# Substitutions in a nanobody modelled against a Roseburia intestinalis YcaO domain-containing protein

The target was a YcaO domain-containing protein from Roseburia intestinalis, and the sequence used may represent a single domain of it.

Target sequence: MERNIEIIDKLHSYVWAKENEIVIKEYFVDNITFDNLRDCLIGNAKILEEDFEKQIYVVTVDSGINNMNGALIVIQRVDNNKLSLAGYAREGWINQHTAEKAILKIIEQIKSKYKECALL

The site comprised a helical stretch and its adjoining loop (His12 to Trp16), strand residues (Leu48, Glu49, Thr60, Val61, Ala71, Leu72 and Tyr88), and further loops (Asp62, Asn67 to Gly70, Ala89 and Arg90). The binder was a 124-residue nanobody, numbered sequentially along its chain rather than by an antibody scheme.

Starting nanobody sequence: QVQLVESGGSLVQPGGSLRLSCAASGRNASRYDMGWFRQAPGKEREFVAAISRFFGSTNYADSAKGRFTLSRDNTKNTVYLQMNSLKPDDTAVYYCAATRAFAATPKEEEYPYWGQGTQVTVSS

Predicted complex (target, then binder):
Amino acid sequence: MERNIEIIDKLHSYVWAKENEIVIKEYFVDNITFDNLRDCLIGNAKILEEDFEKQIYVVTVDSGINNMNGALIVIQRVDNNKLSLAGYAREGWINQHTAEKAILKIIEQIKSKYKECALL
Amino acid sequence: QVQLVESGGSLVQPGGSLRLSCAASGRNASRYDMGWFRQAPGKEREFVAAISRFFGSTNYADSAKGRFTLSRDNTKNTVYLQMNSLKPDDTAVYYCAATRAFAATPKEEEYPYWGQGTQVTVSS
Repeated sequence: MERNIEIIDKLHSYVWAKENEIVIKEYFVDNITFDNLRDCLIGNAKILEEDFEKQIYVVTVDSGINNMNGALIVIQRVDNNKLSLAGYAREGWINQHTAEKAILKIIEQIKSKYKECALL
Repeated sequence: QVQLVESGGSLVQPGGSLRLSCAASGRNASRYDMGWFRQAPGKEREFVAAISRFFGSTNYADSAKGRFTLSRDNTKNTVYLQMNSLKPDDTAVYYCAATRAFAATPKEEEYPYWGQGTQVTVSS
């Protein structure tokens, strides 16, 4: 597994989260730029921060349910072909997998615009 | 390190309205959930309301639902507690609190930062 130090540090600058509560995913995509990644996020997530130096977006993804919290997602463009994602959401009595669902929503939007890298 | 300054506490008549403000300042002040707690004489401090920094979602104690409205002005890092239909039982010192915990938590122990408190008195 790839190291994810920068996205976890960025996430912790926003929220207290235990390591086992953070969802980590990697996604391989054919030739994505930082600006093209932004285009995939617009309309599907609210961008809180754009960090060009570290190639990071910090976003929130709404739950779709009124007055319910969604997820905080940190996305790093590791290189032209690799994204690293960290997600966090606070679950209630029943785990709704809120962070995993939010990450999948983002990945589906990217898939609609970009070829998945065959090296997966 | 966030600093919290409450204002707006006053003497009001039963049925009256009052608006409390809490201004947050300091590094990354916008990255905190903020809430209100209150302590009446001889009672333990209790949760009133909190608002999420990310989603604007709110959490209200049962005693506040329908009467109190919490809102946030992100440009000023200030939260407002609009209190309507005030009752003598609402008499308390109201404290603003801030946390990096997620989801507008009602748990007092999850709030490390506190203001000085502002007195609200509801009496005829």

All structures and binding effects described here were computed, not measured. Each trial altered the parent sequence, meaning the best design up to that point, and was compared with it.

## Trial 1

The nanobody received two substitutions, phenylalanine 54 to methionine in CDR2 and glutamate 110 to serine in CDR3. Phe54 had rested against target Tyr14, Leu48, Thr60 and Leu72, while Glu110 had formed a salt bridge with target Arg90.

The pair was predicted to diminish binding greatly and was discarded. No reliable pose emerged. Loss of the ring, the charge pairing or both could have been responsible.

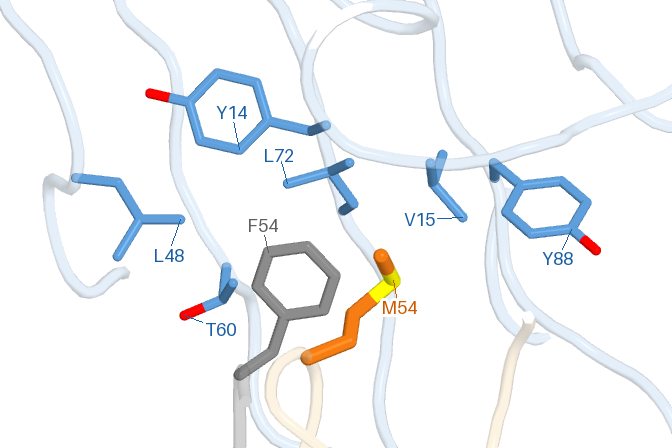
Phenylalanine 54 to methionine, overlaid on the parent pose near target Tyr14, Leu48, Thr60 and Leu72, with the old side chain gray, the new one orange and target residues blue. Dashes in these pictures mark polar contacts in a single prediction; a bond that most other predictions lack is treated as absent in the text.

## Trial 2

CDR3 was changed by phenylalanine 102 to tryptophan and alanine 103 to isoleucine. Phe102 had contacted target Val15, Leu72, Tyr88, Ala89 and Arg90, with a backbone hydrogen bond to Arg90. Ala103 had lain against target Asn69.

These substitutions were predicted to diminish binding sharply and were not kept. The complex could not be modelled with confidence. Both side chains grew, so crowding was plausible, although neither could be singled out.

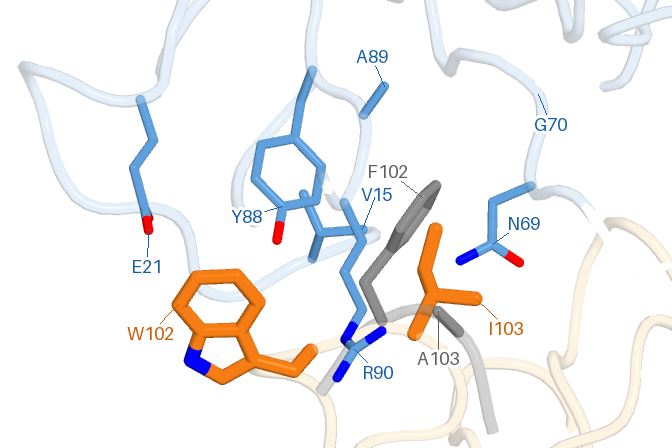
Phenylalanine 102 to tryptophan and alanine 103 to isoleucine, with target Val15, Asn69, Tyr88 and Arg90.

## Trial 3

The substitution was alanine 101 to leucine in CDR3, where alanine had only grazed target Trp16 and Arg90.

Leucine was predicted to diminish binding, so alanine stayed. The variant had no dependable pose. A bulkier side chain may have disturbed the loop, since light contact need not imply spare room.

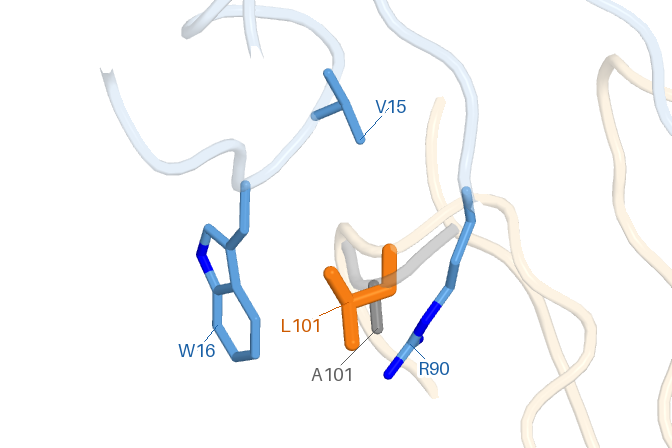
Alanine 101 to leucine, overlaid on the parent pose beside target Val15, Trp16 and Arg90.

## Trial 4

This trial changed arginine 100 to methionine in CDR3. Arginine had hydrogen-bonded to the backbone of target Ser13, lain against target Trp16 and paired with it backbone to backbone.

Methionine was predicted to boost binding and entered the parent sequence. It gave up the Ser13 bond but preserved the backbone pairing, and its packing extended across target Tyr14, Val15 and Trp16. A long, uncharged side chain probably suited this largely hydrophobic stretch better.

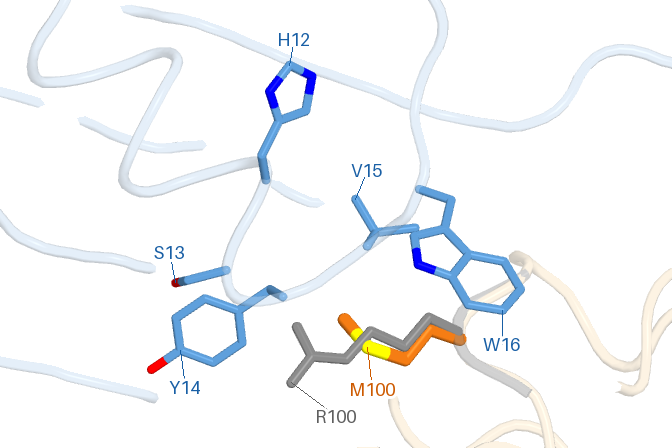
Arginine 100 to methionine, with target His12 to Trp16.

## Trial 5

In CDR2, the substitution was arginine 53 to glutamine. Arginine had donated a hydrogen bond to the backbone of target Tyr14.

The change was predicted to diminish binding and was set aside. Gln53 made no persistent target contact, perhaps because it was too short. Binder Phe54 lost target Leu72, and binder Met100 lost target Val15. New CDR3 contacts with target Leu72 and Arg90 apparently did not compensate.

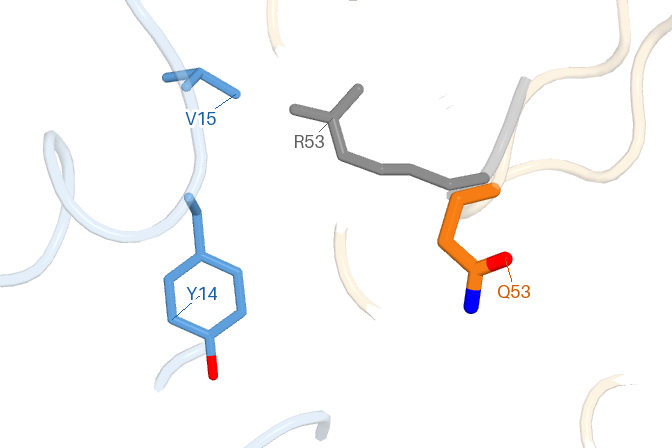
Arginine 53 to glutamine, beside target Tyr14 and Val15.

## Trial 6

Asparagine 28 to tyrosine in CDR1 was combined with arginine 53 to glutamine in CDR2. Asn28 had lacked a lasting target contact, whereas Arg53 had bonded to the backbone of target Tyr14.

Together they were predicted to boost binding greatly, and both were carried forward. Tyr28 settled against target Ser13, while Gln53 again remained unengaged. Binder Met100 also reached Ser13, and binder Arg31 and Ala101 gained hydrogen bonds to target Tyr14 and Arg90, respectively. Some packing on target Asn69, Leu72 and Arg90 was lost.

Because glutamine alone had been unfavorable in the same parent, tyrosine most likely supplied the gain, perhaps by extending the interface with its broad ring.

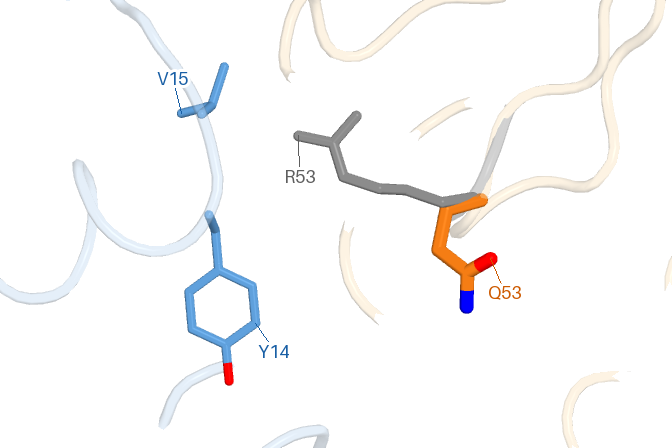
Arginine 53 to glutamine, with target Tyr14 and Val15.

## Trial 7

The CDR2 substitution was serine 57 to asparagine. Serine had touched target Asn67 and hydrogen-bonded to target Asn69.

Asparagine was predicted to diminish binding substantially, and serine was retained. Asn57 preserved these contacts, but binder Ser52 lost its hydrogen bond to Asn69, and the backbone of binder Thr58 lost its bond to Asn67. The larger amide may have displaced its neighbors from this polar target loop.

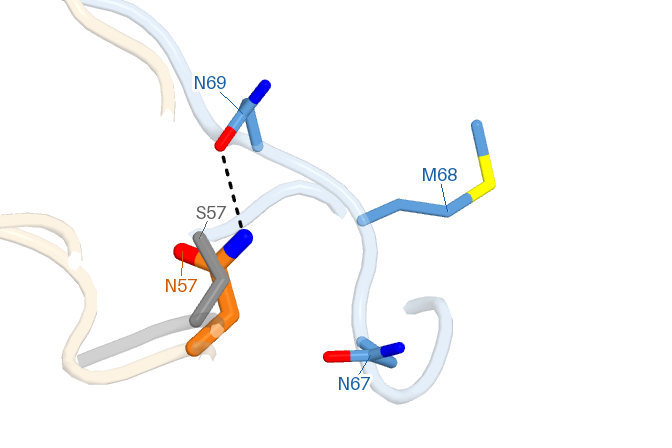
Serine 57 to asparagine, with target Asn67, Met68 and Asn69.

## Trial 8

This variant carried arginine 31 to tyrosine in CDR1 and serine 57 to tyrosine in CDR2. Arg31 had hydrogen-bonded to target Ser13 and Tyr14, leaned on Tyr14 and formed a salt bridge with target Glu49. Ser57 had engaged target Asn67 and Asn69.

The combination, predicted to diminish binding severely, was dropped. Its placement on the target was uncertain. Removing the charge at 31 or crowding position 57 could each have contributed.

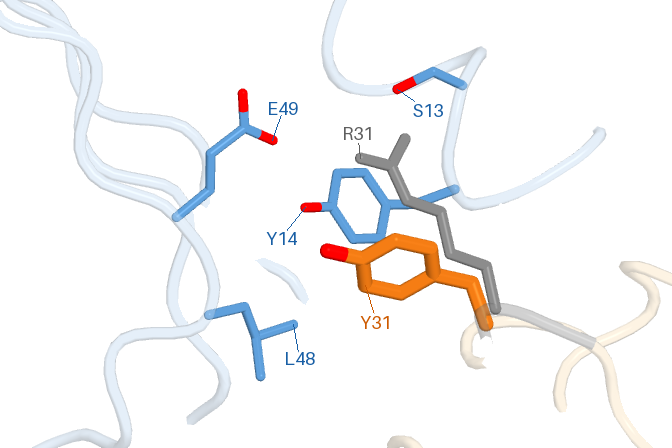
Arginine 31 to tyrosine, overlaid on the parent pose near target Ser13, Tyr14, Leu48 and Glu49.

## Trial 9

Arginine 31 to leucine was tested alone, at the CDR1 position that linked target Ser13, Tyr14 and Glu49.

This substitution was predicted to diminish binding greatly, and the parent sequence stood. No trustworthy pose was obtained. Leucine offered neither a positive charge nor side-chain hydrogen-bond donors, suggesting that arginine's polar interactions helped anchor the nanobody.

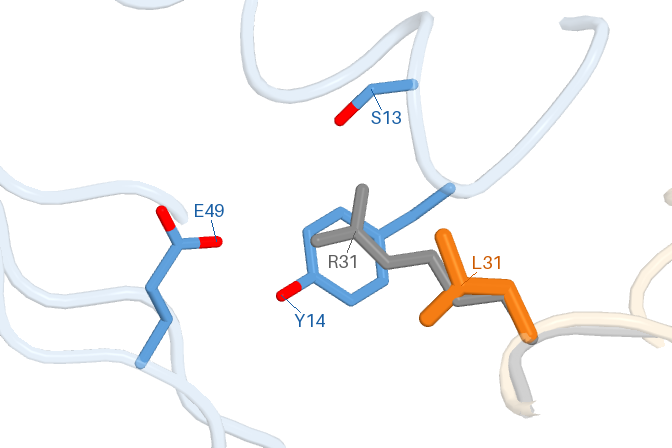
Arginine 31 to leucine, overlaid on the parent pose near target Ser13, Tyr14 and Glu49.

## Trial 10

CDR3 received methionine 100 to threonine. Methionine had stretched along target Ser13 to Trp16, with a backbone hydrogen bond to Trp16.

Threonine was predicted to diminish binding markedly and was not adopted. The model gave no well-defined binding mode. A short, branched, polar side chain probably could not cover the same surface.

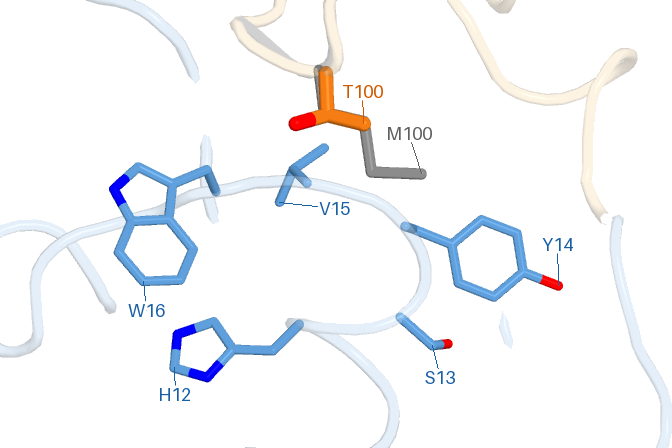
Methionine 100 to threonine, with target His12 to Trp16.

## Trial 11

Methionine 100 to lysine was paired with alanine 101 to asparagine in CDR3. Met100 had covered target Ser13 to Trp16, and the Ala101 backbone had bonded to target Arg90.

The two were predicted to diminish binding strongly, and neither was kept. Lys100 hydrogen-bonded to the backbone of target Ser13 and retained the Val15 and Trp16 contacts, but no longer lay against Tyr14. Asn101 kept the backbone bond, and binder Lys107 lost its potentially repulsive approach to Arg90.

These modest shifts did not explain so large an effect. Restored charge at 100 or added bulk at 101 would each fit earlier trials.

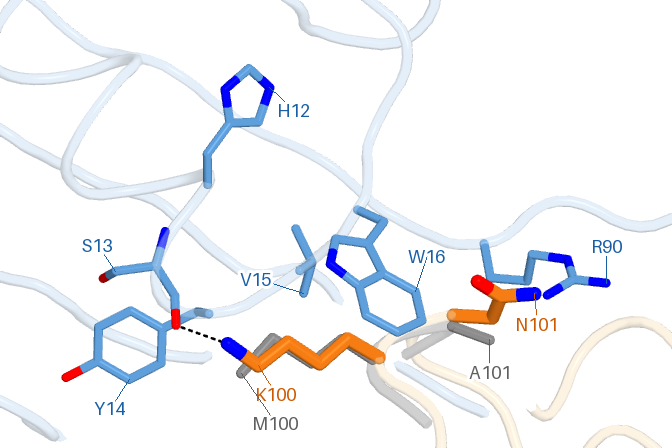
Methionine 100 to lysine and alanine 101 to asparagine, with target His12 to Trp16 and Arg90.

## Trial 12

The substitution was phenylalanine 102 to leucine in CDR3. In this parent, phenylalanine had contacted target Val15, Ala71, Leu72, Tyr88 and Ala89, and its backbone had bonded to target Asn69.

Leucine was predicted to boost binding and joined the parent sequence. It retained only Val15, Leu72 and Tyr88 as partners. Hydrogen bonds from binder Ser52 to target Asn69 and binder Ala101 to target Arg90 also disappeared. The contacts therefore did not account for the gain, although a smaller side chain may have fitted this hydrophobic patch with less strain.

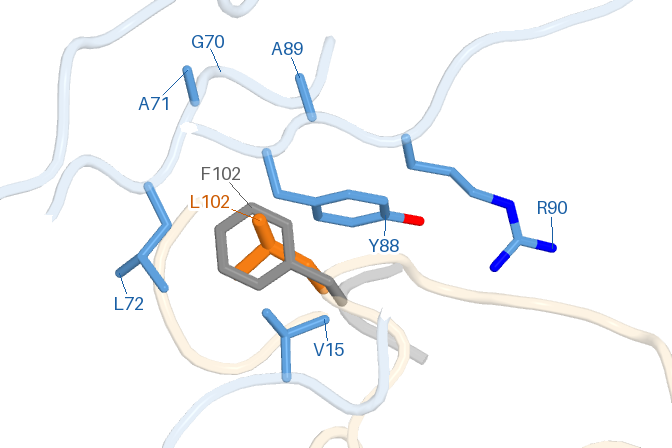
Phenylalanine 102 to leucine, with target Val15, Ala71, Leu72, Tyr88 and Ala89.

## Trial 13

Arginine 31 to phenylalanine in CDR1 accompanied glutamate 110 to aspartate in CDR3. Arg31 had engaged target Ser13, Tyr14 and Glu49, and Glu110 had paired with target Arg90.

The variant was predicted to diminish binding considerably and was discarded. Its pose was unreliable. Phenylalanine could not form the salt bridge, consistent with the other replacements of Arg31. Aspartate preserved charge with shorter reach, but its separate effect was unknown.

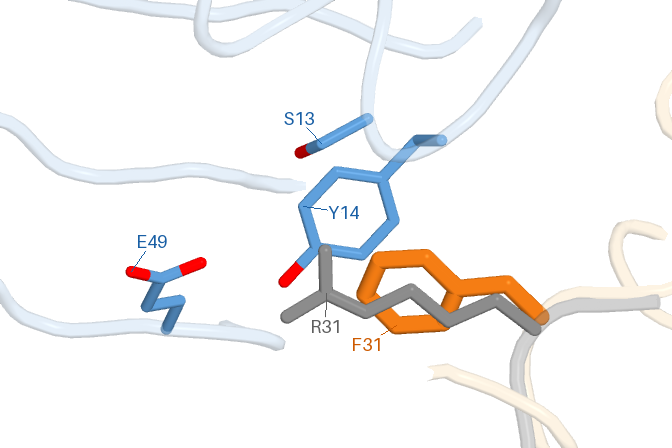
Arginine 31 to phenylalanine, overlaid on the parent pose near target Ser13, Tyr14 and Glu49.

## Trial 14

The substitutions were tyrosine 32 to phenylalanine in CDR1 and phenylalanine 55 to leucine in CDR2. Tyr32 had rested on target Trp16, and Phe55 on target Thr60, Asn69, Gly70 and Ala71.

Jointly they were predicted to diminish binding steeply, leaving the parent sequence unchanged. No credible complex resulted. This trial could not separate the loss of the hydroxyl at 32 from that of the ring at 55.

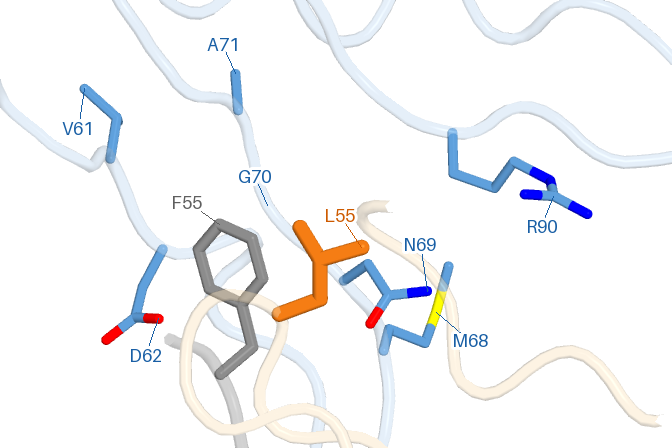
Phenylalanine 55 to leucine, overlaid on the parent pose near target Asn69, Gly70 and Ala71.

## Trial 15

CDR2 was altered by threonine 58 to asparagine. Threonine had hydrogen-bonded through its backbone to target Asn67.

Asparagine was predicted to diminish binding greatly and was not retained. The nanobody could not be placed with assurance. A backbone contact did not directly explain this side-chain effect, but threonine's branching may have favored the extended conformation needed for that bond.

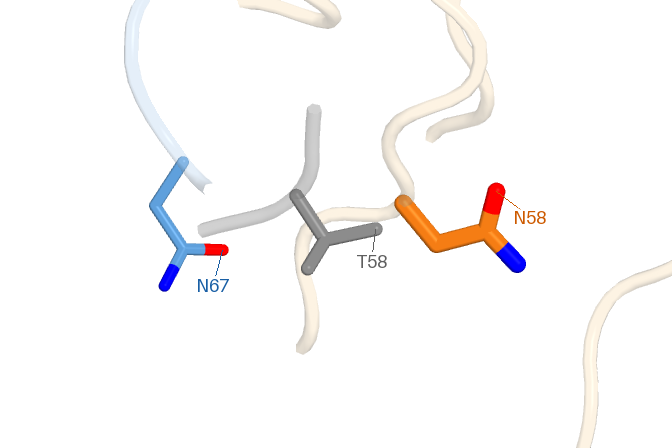
Threonine 58 to asparagine, beside target Asn67.

## Trial 16

Phenylalanine 55 to leucine was made alone in CDR2, where the ring had lain across target Thr60 and Asn69 to Ala71.

By itself, leucine was predicted to diminish binding sharply, so phenylalanine remained. Again there was no dependable pose. A flat ring probably covered the small side chains and exposed backbone here better than branched leucine could. This substitution could account for the outcome of trial 14, leaving the effect of tyrosine 32 to phenylalanine unresolved.

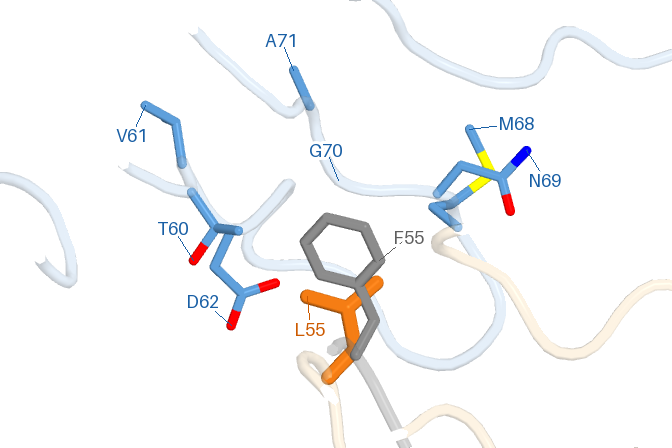
Phenylalanine 55 to leucine, with target Thr60, Asn69, Gly70 and Ala71.

## The final design and the target's preferences

The best design came from trial 12 and carried asparagine 28 to tyrosine, arginine 53 to glutamine, arginine 100 to methionine and phenylalanine 102 to leucine. Together these were predicted to boost binding greatly over the start, and the interface was modelled with confidence.

Final nanobody sequence: QVQLVESGGSLVQPGGSLRLSCAASGRYASRYDMGWFRQAPGKEREFVAAISQFFGSTNYADSAKGRFTLSRDNTKNTVYLQMNSLKPDDTAVYYCAATMALAATPKEEEYPYWGQGTQVTVSS

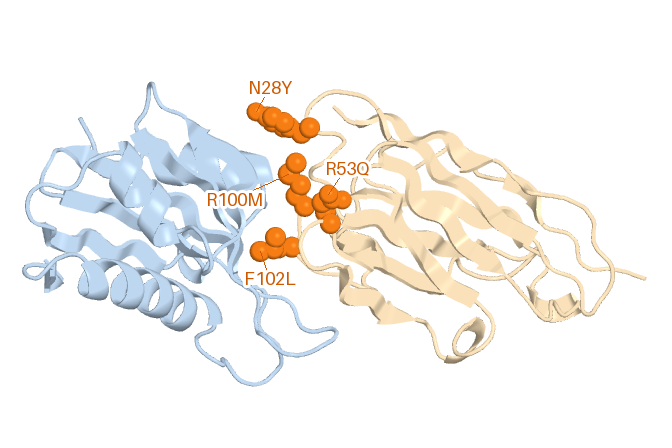
The final complex, with the target pale blue, the binder pale orange and side chains differing from the start as orange spheres.

Along target Ser13 to Trp16, the predictions favored a long, uncharged side chain such as binder Met100, a ring at binder position 28, and binder Arg31 reaching to target Glu49. Binder Tyr32, Pro112 and Tyr113 added packing around Trp16. Gln53 was carried along without evidence of a benefit of its own.

Hydrophobic preferences depended on shape. Leucine was favored over phenylalanine at binder position 102, against target Val15, Leu72 and Tyr88, but the reverse held at 55, over target Gly70. Near target Asn67 and Asn69, the predictions favored small binder Ser57 and branched Thr58. Binder Phe54 and the salt bridge from binder Glu110 to target Arg90 appeared worth preserving, although neither was tested alone.

The predictions argued against uncharged replacements for binder Arg31, a short polar residue at 100, extra bulk at 57 or 101, and asparagine at 58.